The target was a probable chorismate pyruvate-lyase from Spartinivicinus.

Target sequence: MSALSIFETAQWQPHLNIPTPWHDWLTFTGSLSQRLQDTFQSLSVKLISQQWQPALLSEQKLLGIPKQQSAFVREVILCACQQPVIYARTVIPAFTGLLSCRPLLSLDTEPLGKLLFTHASSKRNPNFQYAHFSHEQLQTLPIPSTITHSTINQDCWGRQSVFIINQRQLAVSELFLPTIFSLQQLT

Starting minibinder sequence: MKSKFSAEEKKLALTVIFAAVNGEDFDGKKFDSPDEVVEFLAERLGYTEDEVNELFDYIFLDI

Co-folded model of the target and the binder:
């Protein structure tokens, strides 16, 4: 039986021994997409799924959200040189904080937009958590058949972090794939 | 990849996504799925749905 998401089985830890060469990528705190573009001069994104659904247990704990609350969930594959290098999951929960705009703004959408855009842009929190993924777990990774790739027969590592965008927390989970290293040797 | 989408376009997309996930209207529209958000933004911004999904990538993946 396969899990609903590869990240459902993840054992997230703030401190994990991550081997070279994985460590350099997993601990990078800058723009990952910019680094991929700079390294490979190639970056594309393939949408895997985009749904309203409950967050995973780890994400509920990370974000402090109720078990049954739906979230916007987006899963993508980042590709370099047309090969999959990162599988990413973004989770945006409903806003439940002290600042509620619903009663006053449901009658006029412009005040809601104004309130949401009065603050500074987003920033990733650099306190990552990390997980190890066995190659057996990776056999169920939903890579579309339209992406040519080798069978993953080695273990991988992933990271999870919080973004804050316009005073809202969201979770990003990233599984790094071995192709990133074989492509890097060719550059 | 830098500057392909304006700050205003990103802010509109976030506003609509946040309203949709909270079950709130935006401009008299309620959204039953993320696909409806994409369709709405495509029409509003004059983009294809692929371009709207790319806009989401610029927002959420720090692209």
């Amino acid at each position: 039986m396969s899990a609903l998401s590869i990240f459902e089985t993840a054992q997230w830890q703030p401190h994990l021994n991550i081997p070279t060469p994985w460590h350099d990528w997993l601990t990078f705190t800058g723009s990952l997409s910019q680094r991929l573009q700079d390294t490979f001069q190639s970056l594309s994104v393939k949408l895997i799924s985009q749904q309203w659904q409950p967050a995973l247990l780890s994400e509920q704990k990370l974000l402090g959200i109720p078990k049954q609350q739906s979230a916007f969930v987006r899963e993508v594959i980042l590709c370099a040189c047309q090969q999959p290098v990162i599988y990413a999951r973004t989770v945006i929960p409903a806003f439940t904080g002290l600042l509620s705009c619903r009663p006053l703004l449901s009658l006029d959408t412009e005040p809601l937009g104004k309130l949401l855009f009065t603050h500074a842009s987003s920033k990733r929190n650099p306190n990552f958590q990390y997980a190890h993924f066995s190659h057996e777990q990776l056999q169920t990774l939903p890579i579309p058949s339209t992406i040519t790739h080798s069978t993953i027969n080695q273990d991988c590592w992933g990271r999870q972090s919080v973004f804050i965008i316009n005073q809202r927390q969201l979770a990003v989970s990233e599984l790094f794939l071995p192709t990133i290293f074989s492509l890097q040797q060719l550059t | 990849m830098k500057s392909k989408f304006s700050a205003e376009e990103k802010k509109l997309a976030l506003t609509v996504i946040f309203a949709a996930v909270n079950g709130e209207d935006f401009d008299g529209k309620k959204f039953d799925s993320p696909d409806e958000v994409v369709e709405f933004l495509a029409e509003r911004l004059g983009y294809t749905e692929d371009e709207v999904n790319e806009l989401f990538d610029y927002i959420f993946l720090d692209i």

All structures and changes in binding described here were computed, and none was checked by measurement.

The first mutant carried F60I, in helix 3 of the binder, where F60 had rested against target T90, I92 and L170. The predicted effect on binding was strongly unfavorable. No reliable bound arrangement emerged, suggesting that the shorter, branched isoleucine could not fill the space of the aromatic ring.

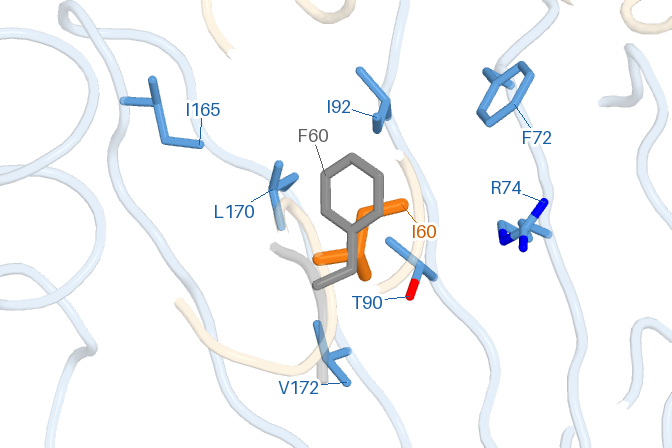
F60I is shown near target T90, I92 and L170, with the old side chain in gray, the new one in orange and target residues in blue. These views use one predicted model apiece and draw its polar contacts as dashes; the text goes by what most predictions agree on, which may be fewer bonds.

F56M replaced a helix 3 ring that lay against target Q50, F72 and R74. With it introduced, predicted affinity fell sharply. Methionine retained F72 and R74, but the binder shifted and its N53 lost a hydrogen bond to target Q50. The flexible side chain may have seated the helix less well.

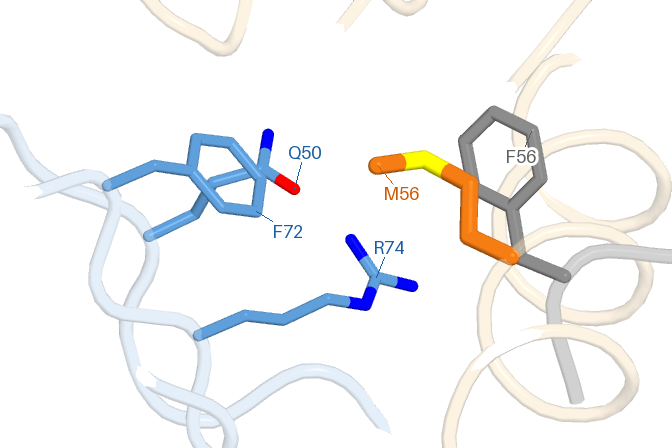
F56M is shown with target Q50, F72 and R74.

In F26N+D27H+N53W+D57M, binder loop residues F26 and D27 had no stable target contact, whereas N53 had hydrogen-bonded to target Q50 and R74, and D57 had touched V45 and formed a salt bridge with R74. Computed affinity stood far below that of the starting design. The complex could not be modelled reliably. Removing the polar partners of R74 was a plausible cause, although no mutation was isolated.

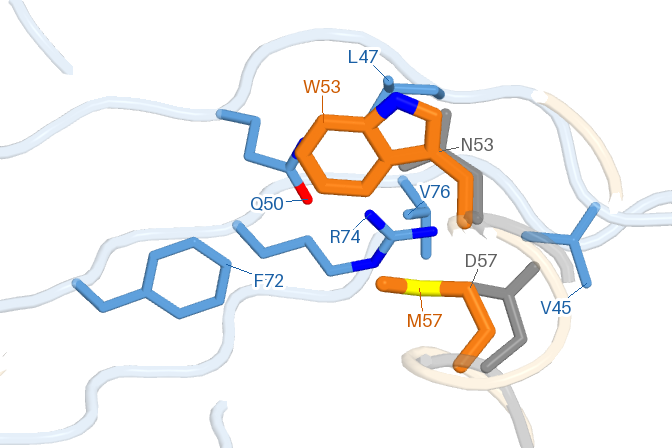
N53W and D57M are overlaid on the earlier design's pose, near target V45, Q50 and R74.

F31L altered a binder loop residue that only grazed target W52. The prediction for binding was unfavorable. Leucine made no lasting target contact, and the links from binder N53 to target Q50 and binder F56 to target F72 disappeared, although binder F60 gained R74. The ring may have supported the binder's own fold.

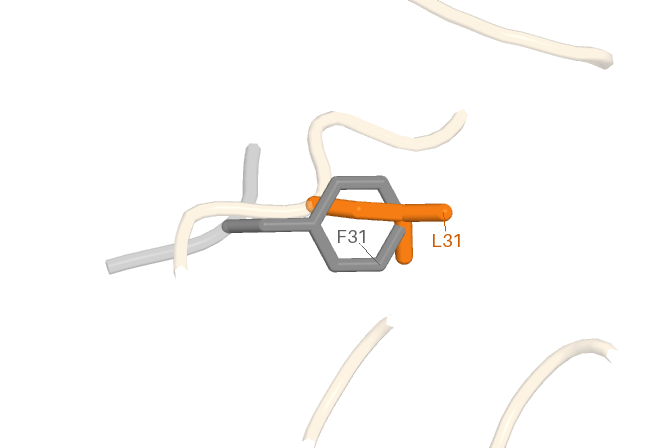
F31L is shown with no target residue close enough to be drawn.

K11I changed a helix 1 lysine that had no stable contact with the target. The predicted effect was favorable, and this mutant became the best design so far. Isoleucine packed against target L112, and in the shifted complex binder L61 and D62 made new contacts with target S33 while some neighboring contacts were lost. A nonpolar side chain probably suited this leucine-rich surface better than a charged one.

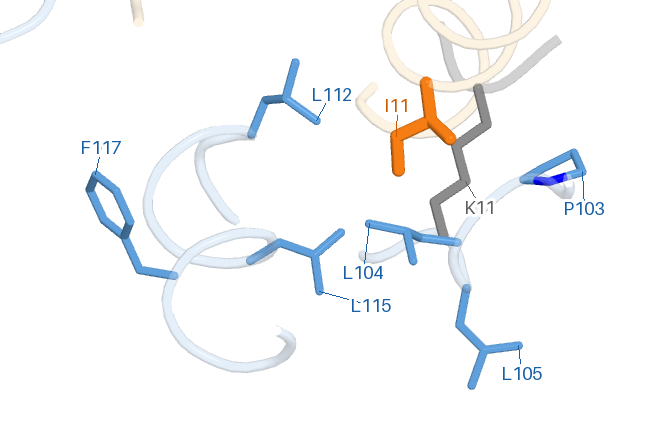
K11I is shown near target L105, L112 and F117.

A20L+V21R+D57K+F60L was built on the K11I design. Binder A20 had touched target W52, V21 had nestled among W52, A71, F72, P93 and A94, D57 had paired with R74, and F60 had contacted F72, R74, T90 and I92. Predicted affinity dropped steeply, and no dependable complex was obtained. Crowding in helix 1, a positive charge facing target R74 and loss of the F60 ring could each have contributed.

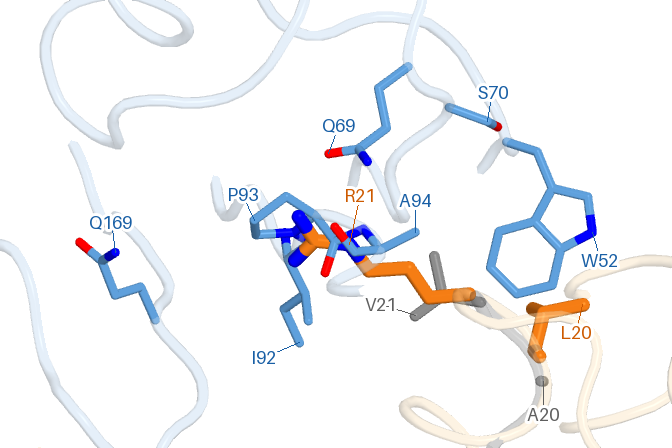
V21R and A20L are overlaid on the earlier design's pose, near target W52, P93 and A94.

M1T+A20M+N53Q+F60L replaced binder residues that had brushed target Q34 (M1), touched W52 (A20), hydrogen-bonded to R74 (N53) and filled the site around T90 and I92 (F60). Modelled affinity was far below that of the best design so far. The binder's placement was uncertain, as with every earlier replacement of F60, but the other mutations could not be excluded as causes.

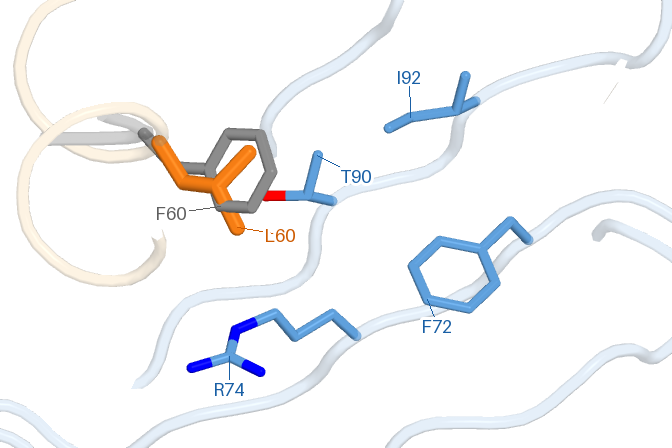
F60L is shown with target F72, R74, T90 and I92.

In M1Y+L14F+F18L+N53K, binder M1 had lightly touched target Q34, and L14 had grazed L112 and I165. Binder F18 had packed against target I92, I165 and R168, and N53 had bonded to R74. The computed result for binding was strongly unfavorable. Y1 reached target Q34 and Q37, and F14 packed on I165, but L18 exchanged I92 and I165 for C101, and K53 had no stable partner. The smaller residue at 18 and a lysine near target R74 may have outweighed the gains.

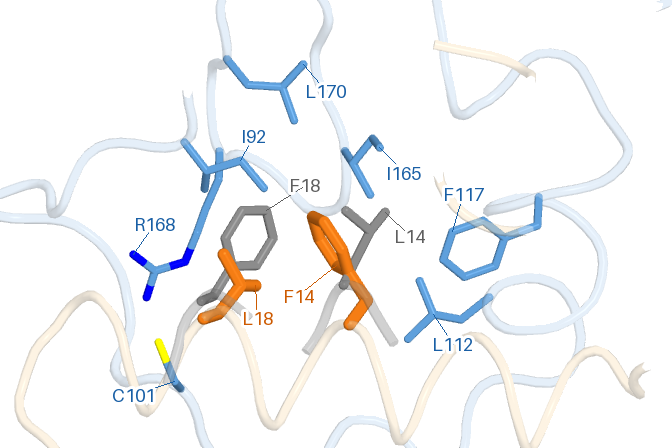
F18L and L14F are shown near target I92, C101, I165 and R168.

S6F changed a binder loop serine with no persistent target contact. The predicted effect was markedly unfavorable. Phenylalanine also found no partner, and the binder shifted, gaining some contacts and losing others. These exchanges did not explain the size of the decline.

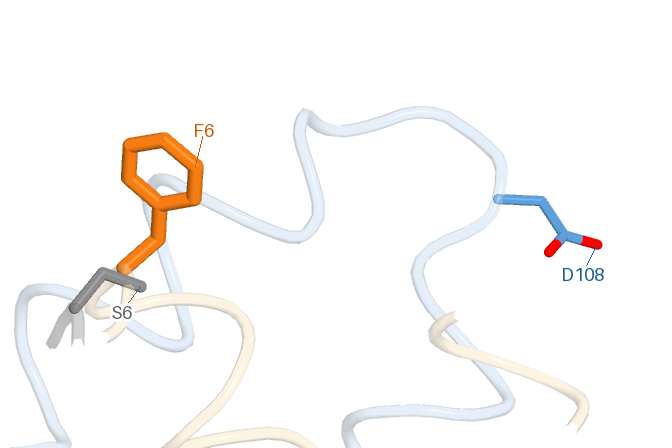
S6F is shown near target D108.

F18W enlarged the helix 1 ring that lay against target I92, I165 and R168. With this mutation, predicted affinity fell. Tryptophan kept I165 and reached F95 but left I92 and R168 as the binder moved, suggesting that it was too bulky to sit as phenylalanine had.

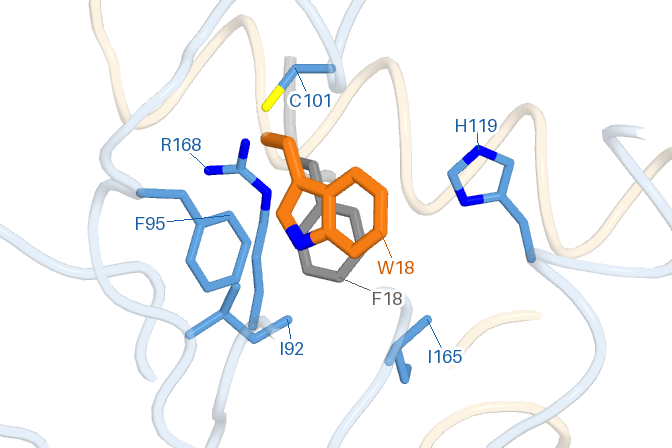
F18W is shown with target I92, F95, I165 and R168.

In N22D+F56L, binder N22 had touched target A94 and hydrogen-bonded to the F95 backbone, while F56 had rested on Q50 and R74. Computed affinity stood above that of the K11I design, making this the best design so far. D22 kept the backbone bond and added a salt bridge to target R168, and L56 retained R74. The binder shifted, bringing its I11 to target L116 and its Y58 to Q37. The new charge pair was a likely benefit, though the two mutations were not tested separately.

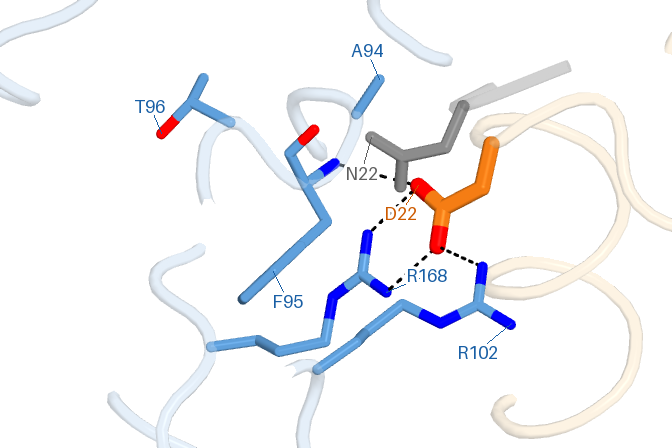
N22D is shown with target A94, F95, R102 and R168.

E24N+N53F, made on this K11I+N22D+F56L design, replaced a loop glutamate without a stable partner and the asparagine bonded to target R74. The binding prediction was strongly unfavorable. N24 remained unengaged, F53 lay against target L47 instead of R74, and binder L56 also left R74. An aromatic ring, unable to replace the side-chain hydrogen bond, may have displaced helix 3.

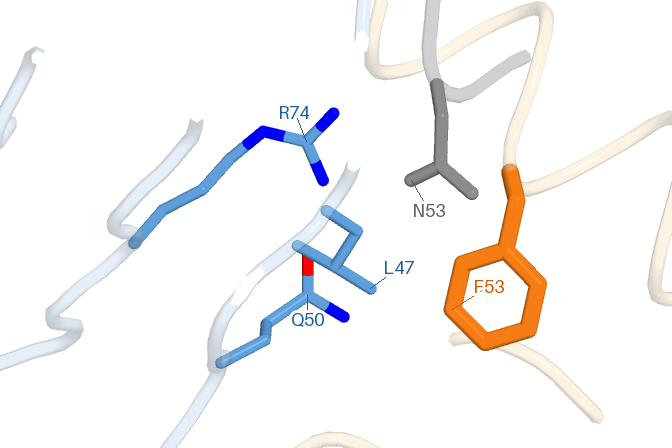
N53F is shown with target L47, Q50 and R74.

Y58E removed a helix 3 tyrosine that touched target S33 and hydrogen-bonded to Q37. Its predicted effect was essentially null, and the mutant was not carried forward. Glutamate made no stable contact, and helix 3 lost some links to target R74 and S31, while helix 1 gained L105 and L107. These changes may have offset one another.

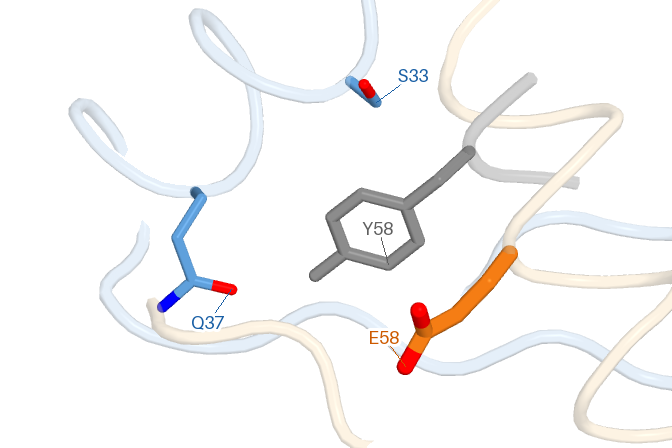
Y58E is shown with target S33 and Q37.

L14P+D22V changed two helix 1 residues: L14 had packed on target I165, and D22 had engaged the F95 backbone and R168. Predicted affinity fell sharply, with no reliable docking. Proline probably disrupted the helix, and valine could provide neither the side-chain hydrogen bond nor the salt bridge.

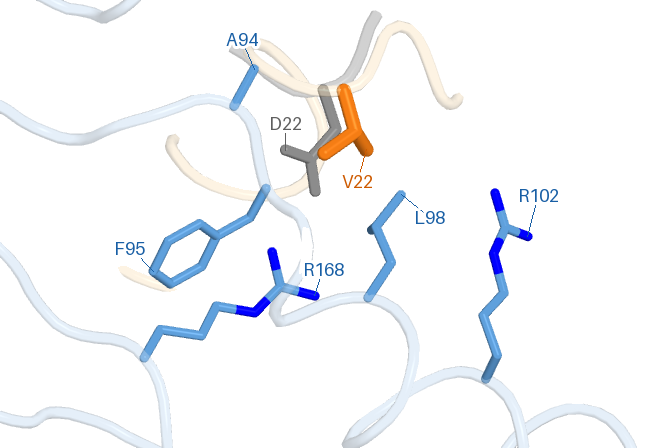
D22V is shown near target F95, R102 and R168.

In L14A+V21I, binder L14 had contacted target I165, and V21 had fitted among W52, A71, F72 and A94. Modelled affinity was far below that of the best design so far. A14 touched target L116 instead, and I21 gained I92 but lost W52 and A71, while helix 3 shed contacts too. Shrinking one side chain and enlarging the other may have spoiled a close fit.

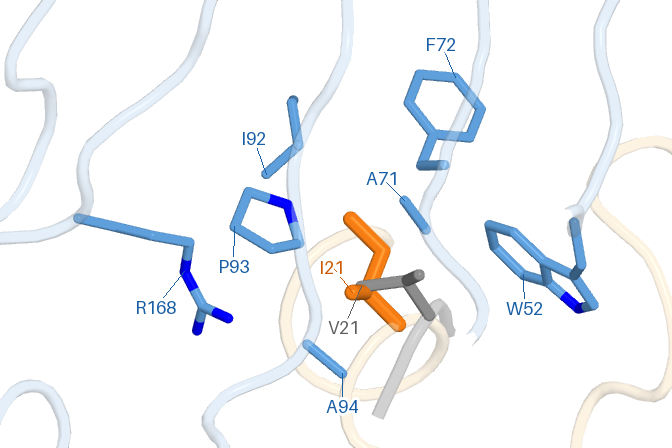
V21I is shown with target W52, A71, F72, I92 and A94.

P34Y+F60E replaced the helix 2 proline lying against target Q50, Q51, W52 and F72, together with the ring contacting F72, R74, T90 and I92. The computed result was strongly unfavorable, and no credible complex formed. Tyrosine may have crowded the proline's site, while glutamate would have put a charge on a largely nonpolar patch.

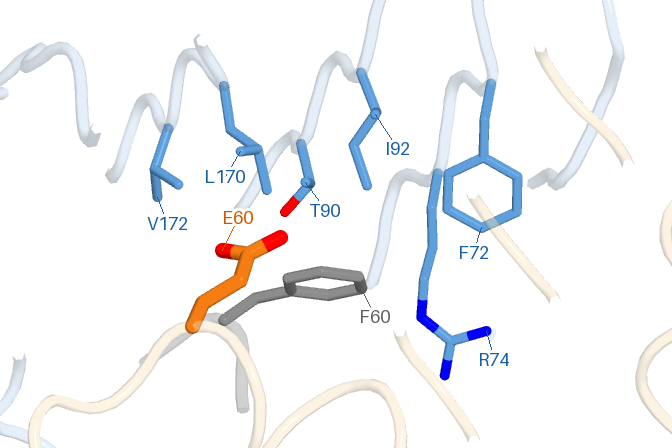
F60E is overlaid on the earlier design's pose, near target F72, R74, T90 and I92.

In E8D+I11M+P34D+L56I, binder E8 had no stable partner, I11 had touched target G113 and L116, P34 had lain beside W52 and F72, and L56 had contacted R74. The predicted effect was severely unfavorable, and the binding position was unresolved. Aspartate against the target's aromatic rings was one possible cause among several.

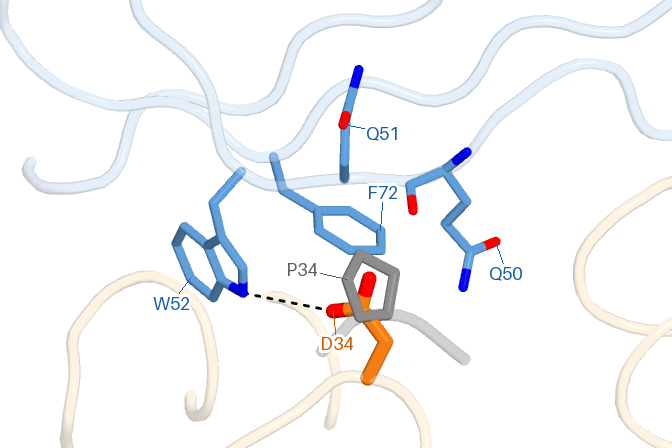
P34D is shown with target Q50, Q51, W52 and F72.

In K2F+D35Q+N53Q+Y58E, binder K2 had grazed target Q34 and Q37, while D35, N53 and Y58 had hydrogen-bonded to Q50, R74 and Q37, respectively. Predicted affinity rose, and the mutations were retained. F2, Q35 and E58 had no stable partners, and Q53 only brushed target L47, Q50 and R74. Elsewhere, binder F18 gained target I165 and L61 gained S33 and L43, although I11, V21 and L56 lost contacts. Any benefit was probably indirect and could not be assigned to one mutation.

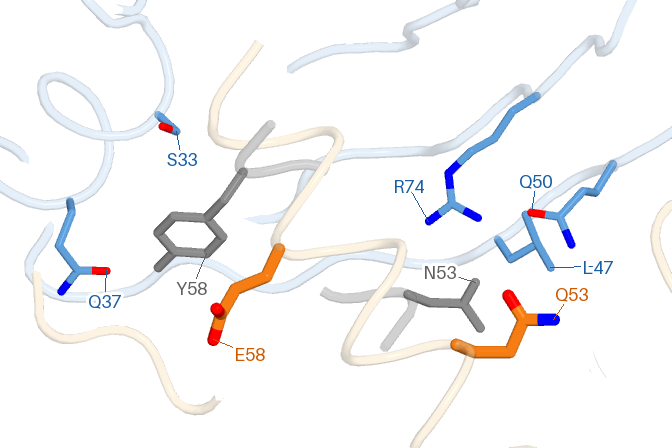
N53Q and Y58E are shown with target S33, Q37, L47, Q50 and R74.

This mutant, K2F+K11I+N22D+D35Q+N53Q+F56L+Y58E relative to the start, was the best overall. It was predicted to bind far better than the starting design, with a confidently modelled interface.

Final sequence: MFSKFSAEEKILALTVIFAAVDGEDFDGKKFDSPQEVVEFLAERLGYTEDEVQELLDEIFLDI

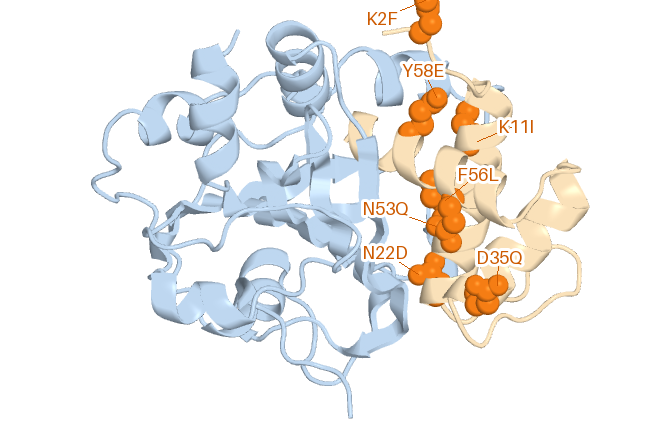
The final complex is shown with the target in pale blue, the binder in pale orange and the side chains that differ from the start as orange spheres.

Overall, the predictions favored closely fitted nonpolar side chains flanked by acidic ones. In binder helix 1, they favored isoleucine at 11 against target L105, L107 and G113, and phenylalanine rather than tryptophan at 18 against I92 and I165. Binder F60 appeared especially important over target F72, T90 and I92, with L61 packing nearby on L43, V45 and L78. Binder L14, A20, V21 and P34 were best left intact, although they were changed only in combinations. Aspartates suited binder position 22, facing target R102 and R168, and position 57, facing R74, whereas the hydrogen bonds of binder N53 and Y58 appeared dispensable.

The predictions argued against replacing F60, introducing methionine at 56 and, on less direct evidence, placing aromatic or positive residues at 53 or proline within helix 1. They also disfavored S6F and F31L, so a binder position with little target contact was not necessarily free to change.